# Nanobody mutations against a bacterial response regulator receiver protein

The target is a bacterial response regulator receiver protein: MARIMIIDDSLVARMSLKACIPKDAGHELTEGNDGSVAIELYQSFKPDVTFMDLTMPGVDGIVALEAIRRLDPSARVIILTADIQRRTIERVTELGACAVVKKPPAKEAVLAELDKVLADGTKP

The starting nanobody, numbered sequentially along its chain, is: QVQLQESGGGLVQPGGSLRLSCAASGFTFDAFLMSWVRQAPGEGREWVSSIYIGSGSTYYDDSVKGRFTIARDNVKNTLYLLMDSLKSDDTAVYYCTTLIIDIRRRRAYYVWGQGTQVTVSS

Structure prediction before any mutation:
Amino acid sequence: MARIMIIDDSLVARMSLKACIPKDAGHELTEGNDGSVAIELYQSFKPDVTFMDLTMPGVDGIVALEAIRRLDPSARVIILTADIQRRTIERVTELGACAVVKKPPAKEAVLAELDKVLADGTKP
Amino acid sequence: QVQLQESGGGLVQPGGSLRLSCAASGFTFDAFLMSWVRQAPGEGREWVSSIYIGSGSTYYDDSVKGRFTIARDNVKNTLYLLMDSLKSDDTAVYYCTTLIIDIRRRRAYYVWGQGTQVTVSS
Repeated sequence: MARIMIIDDSLVARMSLKACIPKDAGHELTEGNDGSVAIELYQSFKPDVTFMDLTMPGVDGIVALEAIRRLDPSARVIILTADIQRRTIERVTELGACAVVKKPPAKEAVLAELDKVLADGTKP
Repeated sequence: QVQLQESGGGLVQPGGSLRLSCAASGFTFDAFLMSWVRQAPGEGREWVSSIYIGSGSTYYDDSVKGRFTIARDNVKNTLYLLMDSLKSDDTAVYYCTTLIIDIRRRRAYYVWGQGTQVTVSS
């Protein structure tokens, strides 16, 4: 159904997010643990939607978001963050994030944002 | 400061081959990846191929996969795009670009060359 990329340096966070995604919907998932991996996986996996944490060592989520969106202006990235400061939210929105979801994400919030992005992606 | 200059474009018949070159000067190891991007008249920019500096991994858009090869010569600081089986749809200005990641400033930005024209005409 969709190609979903999940980027977070925490294994537990990635497992929790995967548990929110319906296993019987035929989605194809890939995971990465930092922003450098995210940029490279974006090209190799060609995700329909990316869930990405902001806080990662080295190349962080803000840098990865900027790189991905400049590479592909149609990239659909949903930011997951514990940091809900207005400045942070404004920055990621300016860079082109589709949405920002507070960590830890509720399953309903993950599914709602996933559905919005996938519905937009199916319309020419 | 990184500067990029493309060369090797020209007029070629369908099915023909070309090799594009991109000379990099002022190169630093802040470069994360190098890419070819093309733009046909009246069209948006279309990513063609990338090579990652650290891993050496290469990636291609589906429209060019199997026909184009990206390669880098570290000694000459030169990026290449080897284009075979050219089609009229490949007619475009081809740009070399490199992604610079500045971790300290939390910035990512691209440096662009001026482009080289490739024309495939029957």

All structures and binding effects here are computed rather than measured, and may be mistaken.

## Round 1: R107Y

The CDR3 mutation R107Y is predicted to impair binding severely compared with the starting design, our initial reference. Binder Arg107 lies near the target's Arg91, so removing its positive charge might seem helpful. Yet the tyrosine variant cannot be placed reliably on the target, a result this contact does not explain. Arg107 stays.

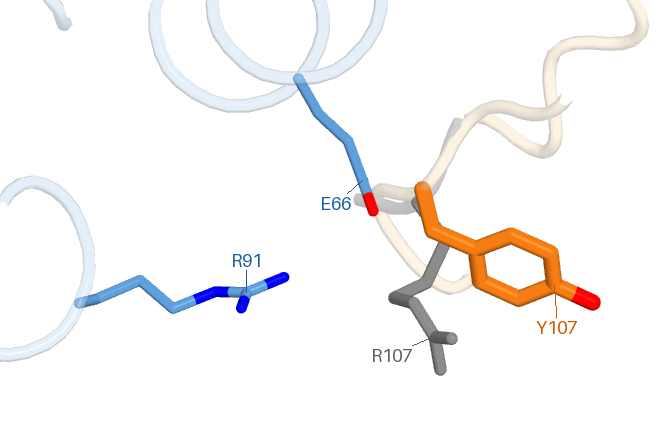
R107Y near target Glu66 and Arg91, with the old side chain in gray, the new one in orange and target residues in blue. Throughout, dashed lines are the polar contacts of just the one model drawn; the text follows the consensus of the predictions, so the two can differ.

## Round 2: Y59E

With Y59E in CDR2, the modelled interaction gets much weaker. In the reference, Tyr59 hydrogen-bonds to target Glu40 and rests against both that residue and Ser44. The variant has no dependable binding mode, probably because glutamate removes the ring and brings a negative charge toward Glu40. The mutation is dropped.

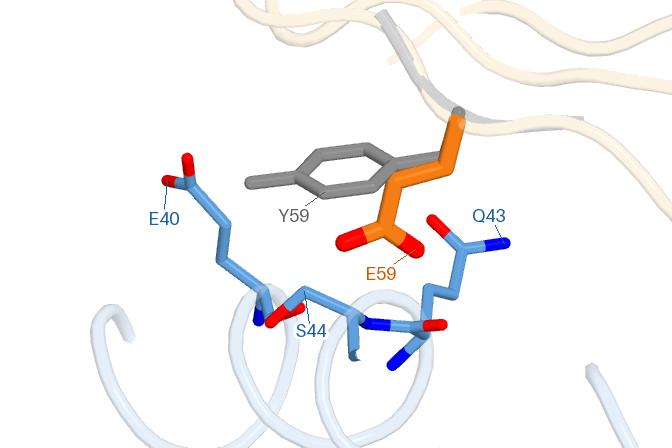
Y59E overlaid on the reference pose, with target Glu40, Gln43 and Ser44.

## Round 3: Y52D

Predicted binding is sharply reduced by Y52D, also in CDR2, so the reference stands. Binder Tyr52 lies against target Glu40 and hydrogen-bonds to Gln43 and the backbone of Ile39. No convincing complex emerges with aspartate. A likely reason is that a short, acidic side chain offers little packing surface and repels Glu40.

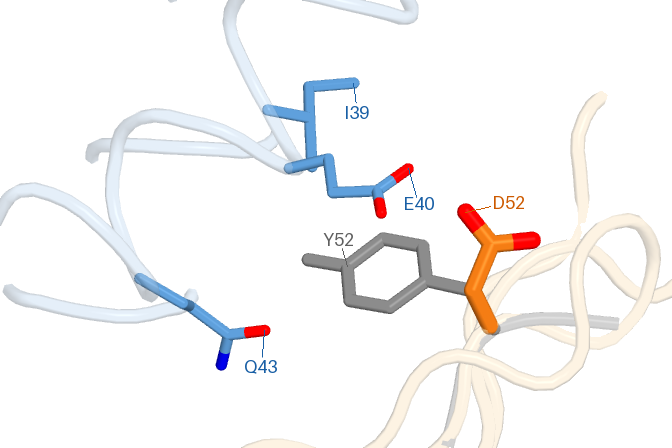
Y52D superimposed on the reference pose, beside target Ile39, Glu40 and Gln43.

## Round 4: F32V

F32V, in CDR1, is predicted to diminish binding greatly and is set aside. The ring of binder Phe32 covers Ser36 and Ile39 on a target helix, whereas the valine variant has no well-defined placement. Valine is also hydrophobic, but it may be too short to reach this surface.

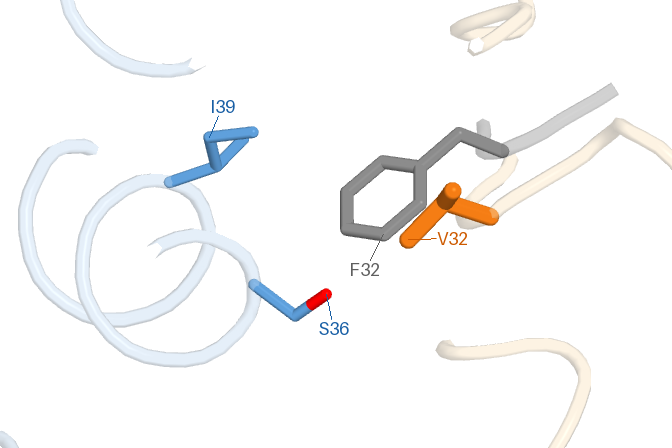
F32V with target Ser36 and Ile39.

## Round 5: S55I

The CDR2 mutation S55I makes the modelled interaction far weaker. Binder Ser55 only grazes target Glu40, yet replacing it leaves the binding geometry uncertain. So light a contact explains little, though a branched, nonpolar group may be hard to accommodate beside a carboxylate. Serine is retained.

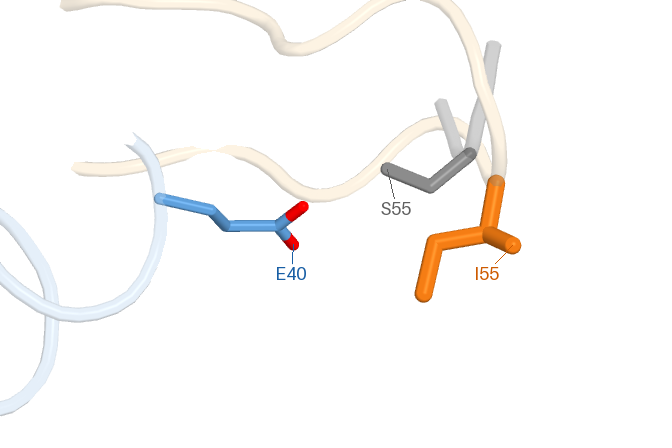
S55I laid onto the reference pose, next to target Glu40.

## Round 6: R106E

Reversing a CDR3 charge with R106E is predicted to impair binding heavily. Binder Arg106 forms a salt bridge with Asp60 in a target loop. Glutamate would turn that attraction into repulsion, which plausibly explains why the variant finds no reliable position. The reference keeps its arginine.

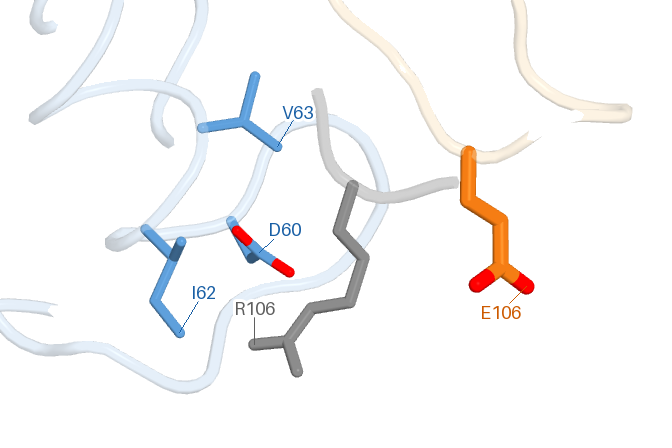
R106E overlaid on the reference pose, with target Asp60, Ile62 and Val63.

## Round 7: A108Y

A108Y, in CDR3, leaves predicted binding greatly reduced and is not kept. Binder Ala108 nestles against target Glu66 and Ala67, and its backbone hydrogen-bonds to Glu66. The tyrosine variant gives no trustworthy complex. Where the main chain comes this close to a helix, a large ring probably cannot fit without displacing the loop.

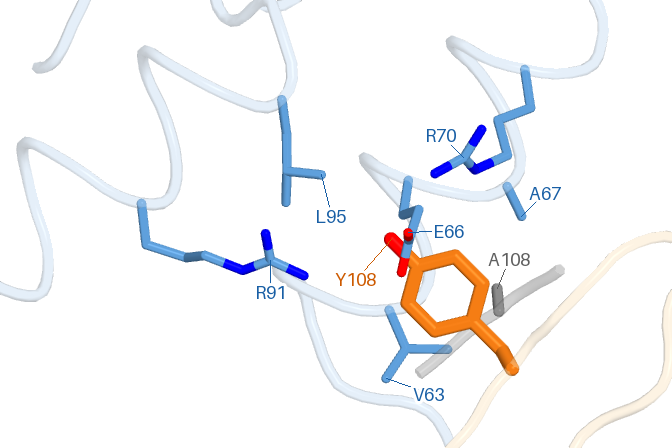
A108Y on the reference pose, among target Val63, Glu66, Ala67, Arg70, Arg91 and Leu95.

## Round 8: S50K

The modelled interaction gets much weaker with S50K in CDR2. Binder Ser50 makes a hydrogen bond to target Gln43, while the lysine variant cannot be positioned with confidence. Lysine can donate hydrogen bonds too, but its length and charge may not suit a space that a small hydroxyl occupies. Ser50 remains.

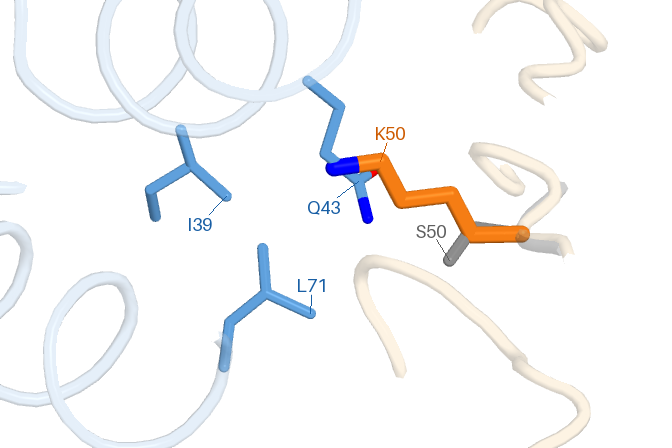
S50K superimposed on the reference pose, with target Ile39, Gln43 and Leu71.

## Round 9: A108R

A108R is predicted to diminish binding severely, and the starting design remains the reference. An arginine might in principle pair with target Glu66, but no credible bound arrangement appears. As with tyrosine, the likely obstacle is bulk where binder Ala108 fits closely against target Glu66 and Ala67.

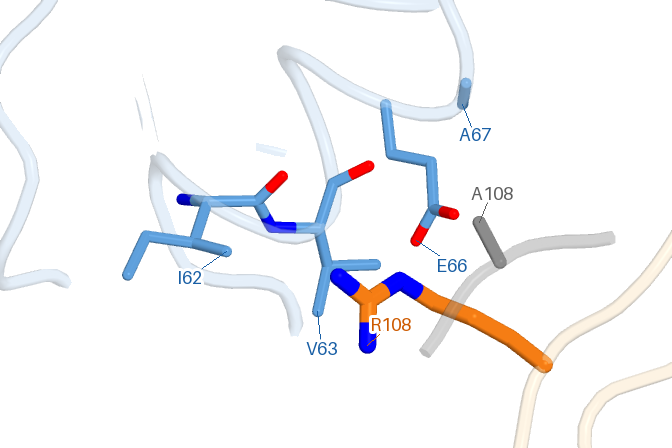
A108R laid onto the reference pose, with target Ile62, Val63, Glu66 and Ala67.

## Round 10: I101L

With I101L in CDR3, predicted binding is greatly improved. Binder Ile101 touches target Val59 and Val63; leucine keeps those contacts and also reaches Ile39. The side chains are isomers, so shape is the likely cause: branching farther from the backbone seems to suit this hydrophobic patch.

Nearby, binder Ile103 now meets target Val59 and binder Arg106 meets Ile62, although binder Tyr110 loses its hydrogen bond to the backbone of target Ala67. The I101L variant becomes the reference.

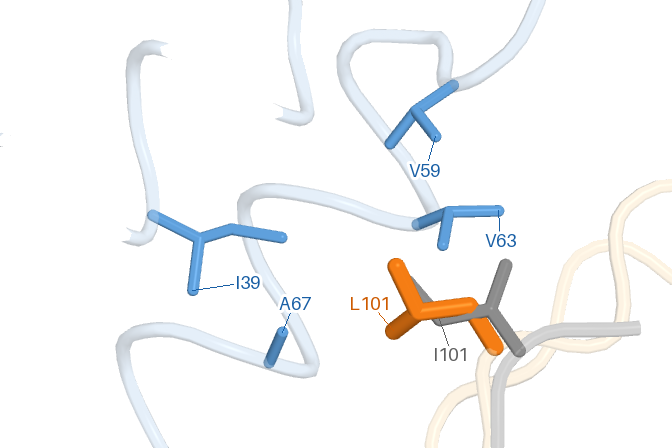
I101L with target Ile39, Val59, Val63 and Ala67.

## Round 11: R106E

On the I101L background, R106E again makes the modelled interaction far weaker and is discarded. Here binder Arg106 bridges to target Asp60, leans on Ile62 and hydrogen-bonds through its backbone to Arg91. The glutamate variant still lacks a reliable placement, which suggests that better packing nearby cannot offset a charge reversal facing Asp60.

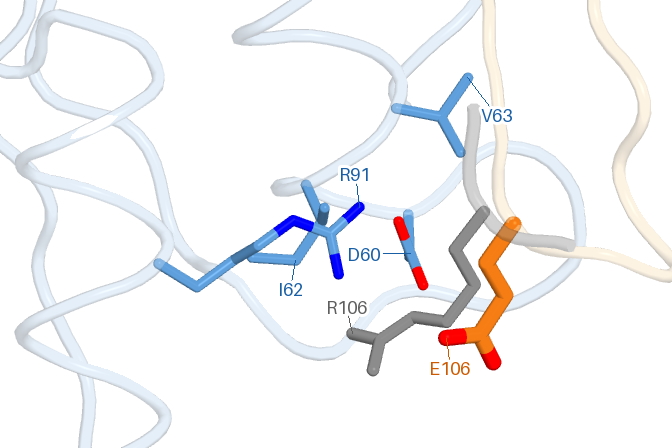
R106E overlaid on the reference pose, with target Asp60, Ile62, Val63 and Arg91.

## Round 12: I103S

The CDR3 mutation I103S is predicted to impair binding strongly. Binder Ile103 sits against Gly58 and Val59 in a target loop, whereas serine only brushes these residues and Val63. A small polar side chain presumably leaves this nonpolar surface poorly covered, and isoleucine is kept.

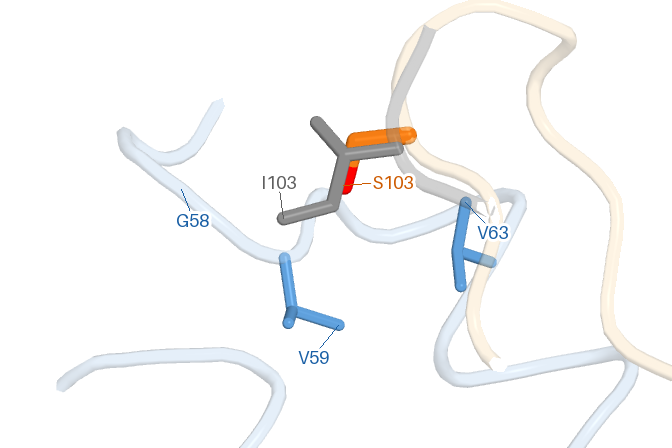
I103S beside target Gly58, Val59 and Val63.

## Round 13: S50R

Predicted binding is much reduced by S50R. In the current reference, binder Ser50 has only marginal contact with target Gln43. Arginine forms a salt bridge with target Asp60, hydrogen-bonds to the backbone of Gly58 and contacts Val63, but the nanobody now sits differently on the target.

Together with S50K, this suggests that a long, positive side chain does not fit here in the original arrangement. Attractive contacts at one residue need not make a better interface overall, and the mutation is dropped.

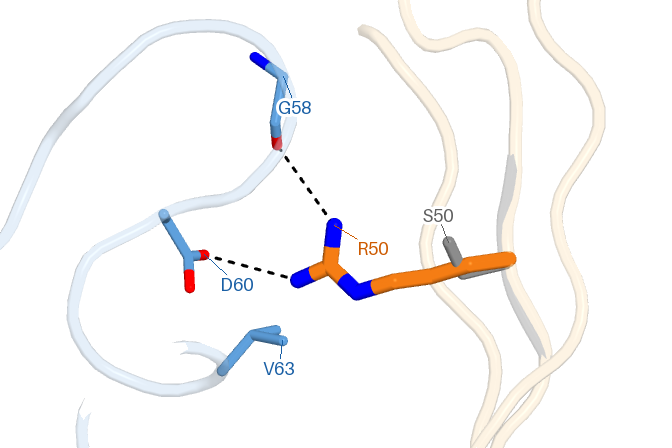
S50R with target Gly58, Asp60 and Val63, the reference binder being laid onto the variant's pose.

## Round 14: Y110L

Y110L, in CDR3, is predicted to boost binding. Binder Tyr110 rests on target Arg70, while leucine contacts both Arg70 and Leu71. The tyrosine's hydrogen bond had already disappeared with I101L, so trading its ring for an aliphatic group that reaches Leu71 may cost little.

Elsewhere, binder Asp61 gains a salt bridge with target Lys46, and binder Leu99 also reaches Leu71. Binder Tyr52 loses its hydrogen bond and packing with target Gln43, and binder Ser55 loses a hydrogen bond to Glu40. Y110L joins I101L in the reference.

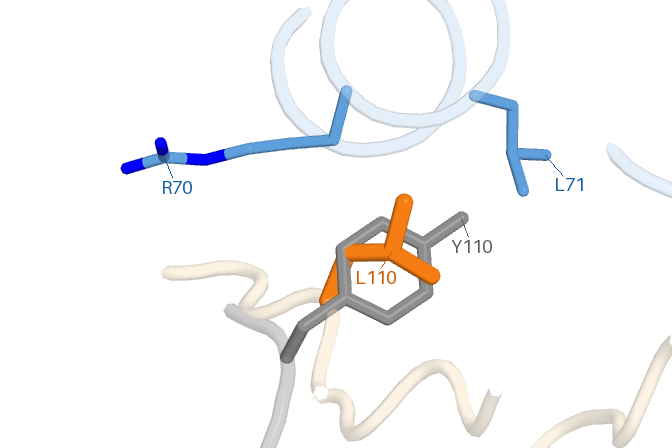
Y110L with target Arg70 and Leu71.

## Round 15: Y52I

The modelled interaction gets stronger with Y52I. Isoleucine gives up the tyrosine's hydrogen bond to the backbone of target Ile39 but still lies against Glu40. New packing appears between binder Trp47 and target Ser44, binder Tyr59 and target Leu41, and binder Arg106 and target Val63.

Set beside Y52D, this suggests that position 52 needs uncharged packing surface more than a hydrogen bond, and a compact side chain may let its neighbors settle closer. The reference now carries Y52I as well.

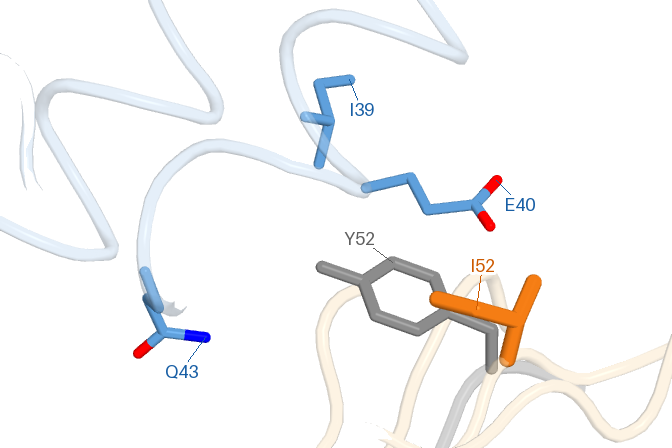
Y52I with target Ile39, Glu40 and Gln43.

## Round 16: L110V

With L110V, predicted binding is reduced. Binder Leu110 spans target Arg70 and Leu71, but valine reaches only Arg70, probably because it is shorter. Binder Leu33 picks up contact with Leu71, and binder Tyr59 with target Gln43. However, the salt bridge from binder Asp61 to target Lys46 disappears, as does the packing of binder Trp47 and Tyr59 against target Ser44 and Leu41, respectively. Leucine stays.

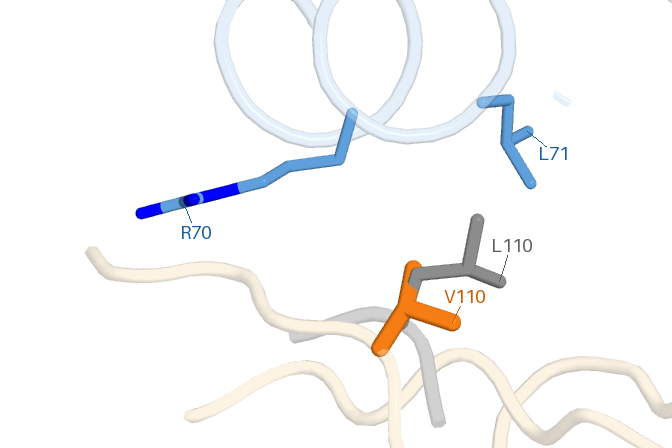
L110V beside target Arg70 and Leu71.

## Round 17: A108N

A108N is predicted to diminish binding sharply and is not adopted. Binder Ala108 still fits against target Glu66 and Ala67, and its backbone now hydrogen-bonds to both Glu66 and Arg70. Asparagine leaves the complex without a dependable geometry. Since aromatic, charged and modest polar replacements all fare alike, lack of room is the simplest inference.

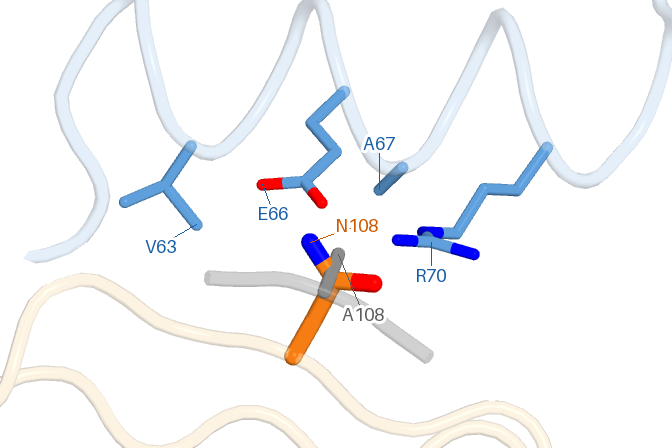
A108N with target Val63, Glu66, Ala67 and Arg70.

## The resulting design

The best design in the series combines Y52I, I101L and Y110L. Its predicted binding is greatly improved over the start, and its interface is modelled with confidence.

Its sequence is: QVQLQESGGGLVQPGGSLRLSCAASGFTFDAFLMSWVRQAPGEGREWVSSIIIGSGSTYYDDSVKGRFTIARDNVKNTLYLLMDSLKSDDTAVYYCTTLILDIRRRRAYLVWGQGTQVTVSS

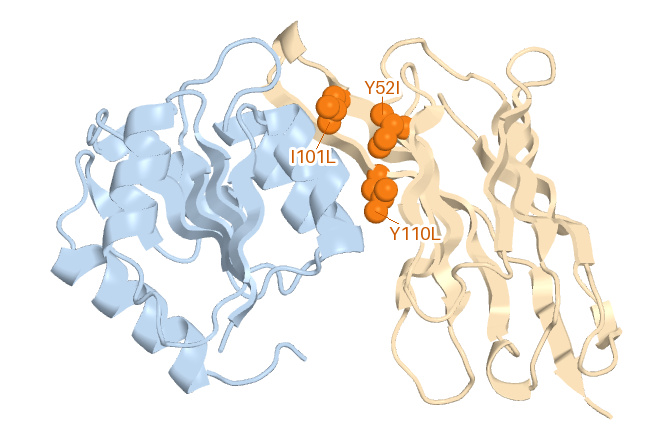
The whole final complex, with the target in pale blue, the binder in pale orange and the side chains changed by Y52I, I101L and Y110L as orange spheres.

## What this target wants from a binder

The predictions favor a CDR3 whose aliphatic side chains match the target's nonpolar surface in shape and reach. Leu101 covers target Ile39, Val59 and Val63, and Ile103 adds to the cover on Val59. Binder Leu99 and Leu110 meet at target Leu71 while touching Ala67 and Arg70, respectively. Alanine is preferred at binder position 108, where the backbone bonds to target Glu66 and Arg70.

Arginine is favored at binder position 106, opposite target Asp60. It is also preferred to tyrosine at 107, where in the final model it forms a salt bridge with target Glu66 despite the nearby positive charges of Arg70 and Arg91.

Along the target helix from Ser36 to Ser44, the models favor aromatic rings at binder positions 32 and 59, a compact hydrophobic residue at 52, and small serines at 50 and 55. The framework contributes too, with Trp47 against target Gln43 and Ser44, and Asp61 paired with target Lys46.

The predictions argue against acidic residues at binder positions 52, 59 and 106, which face target Glu40 or Asp60. They also disfavor added bulk at 50, 55 and 108, and shorter side chains at 32, 103 and 110 that give up hydrophobic reach.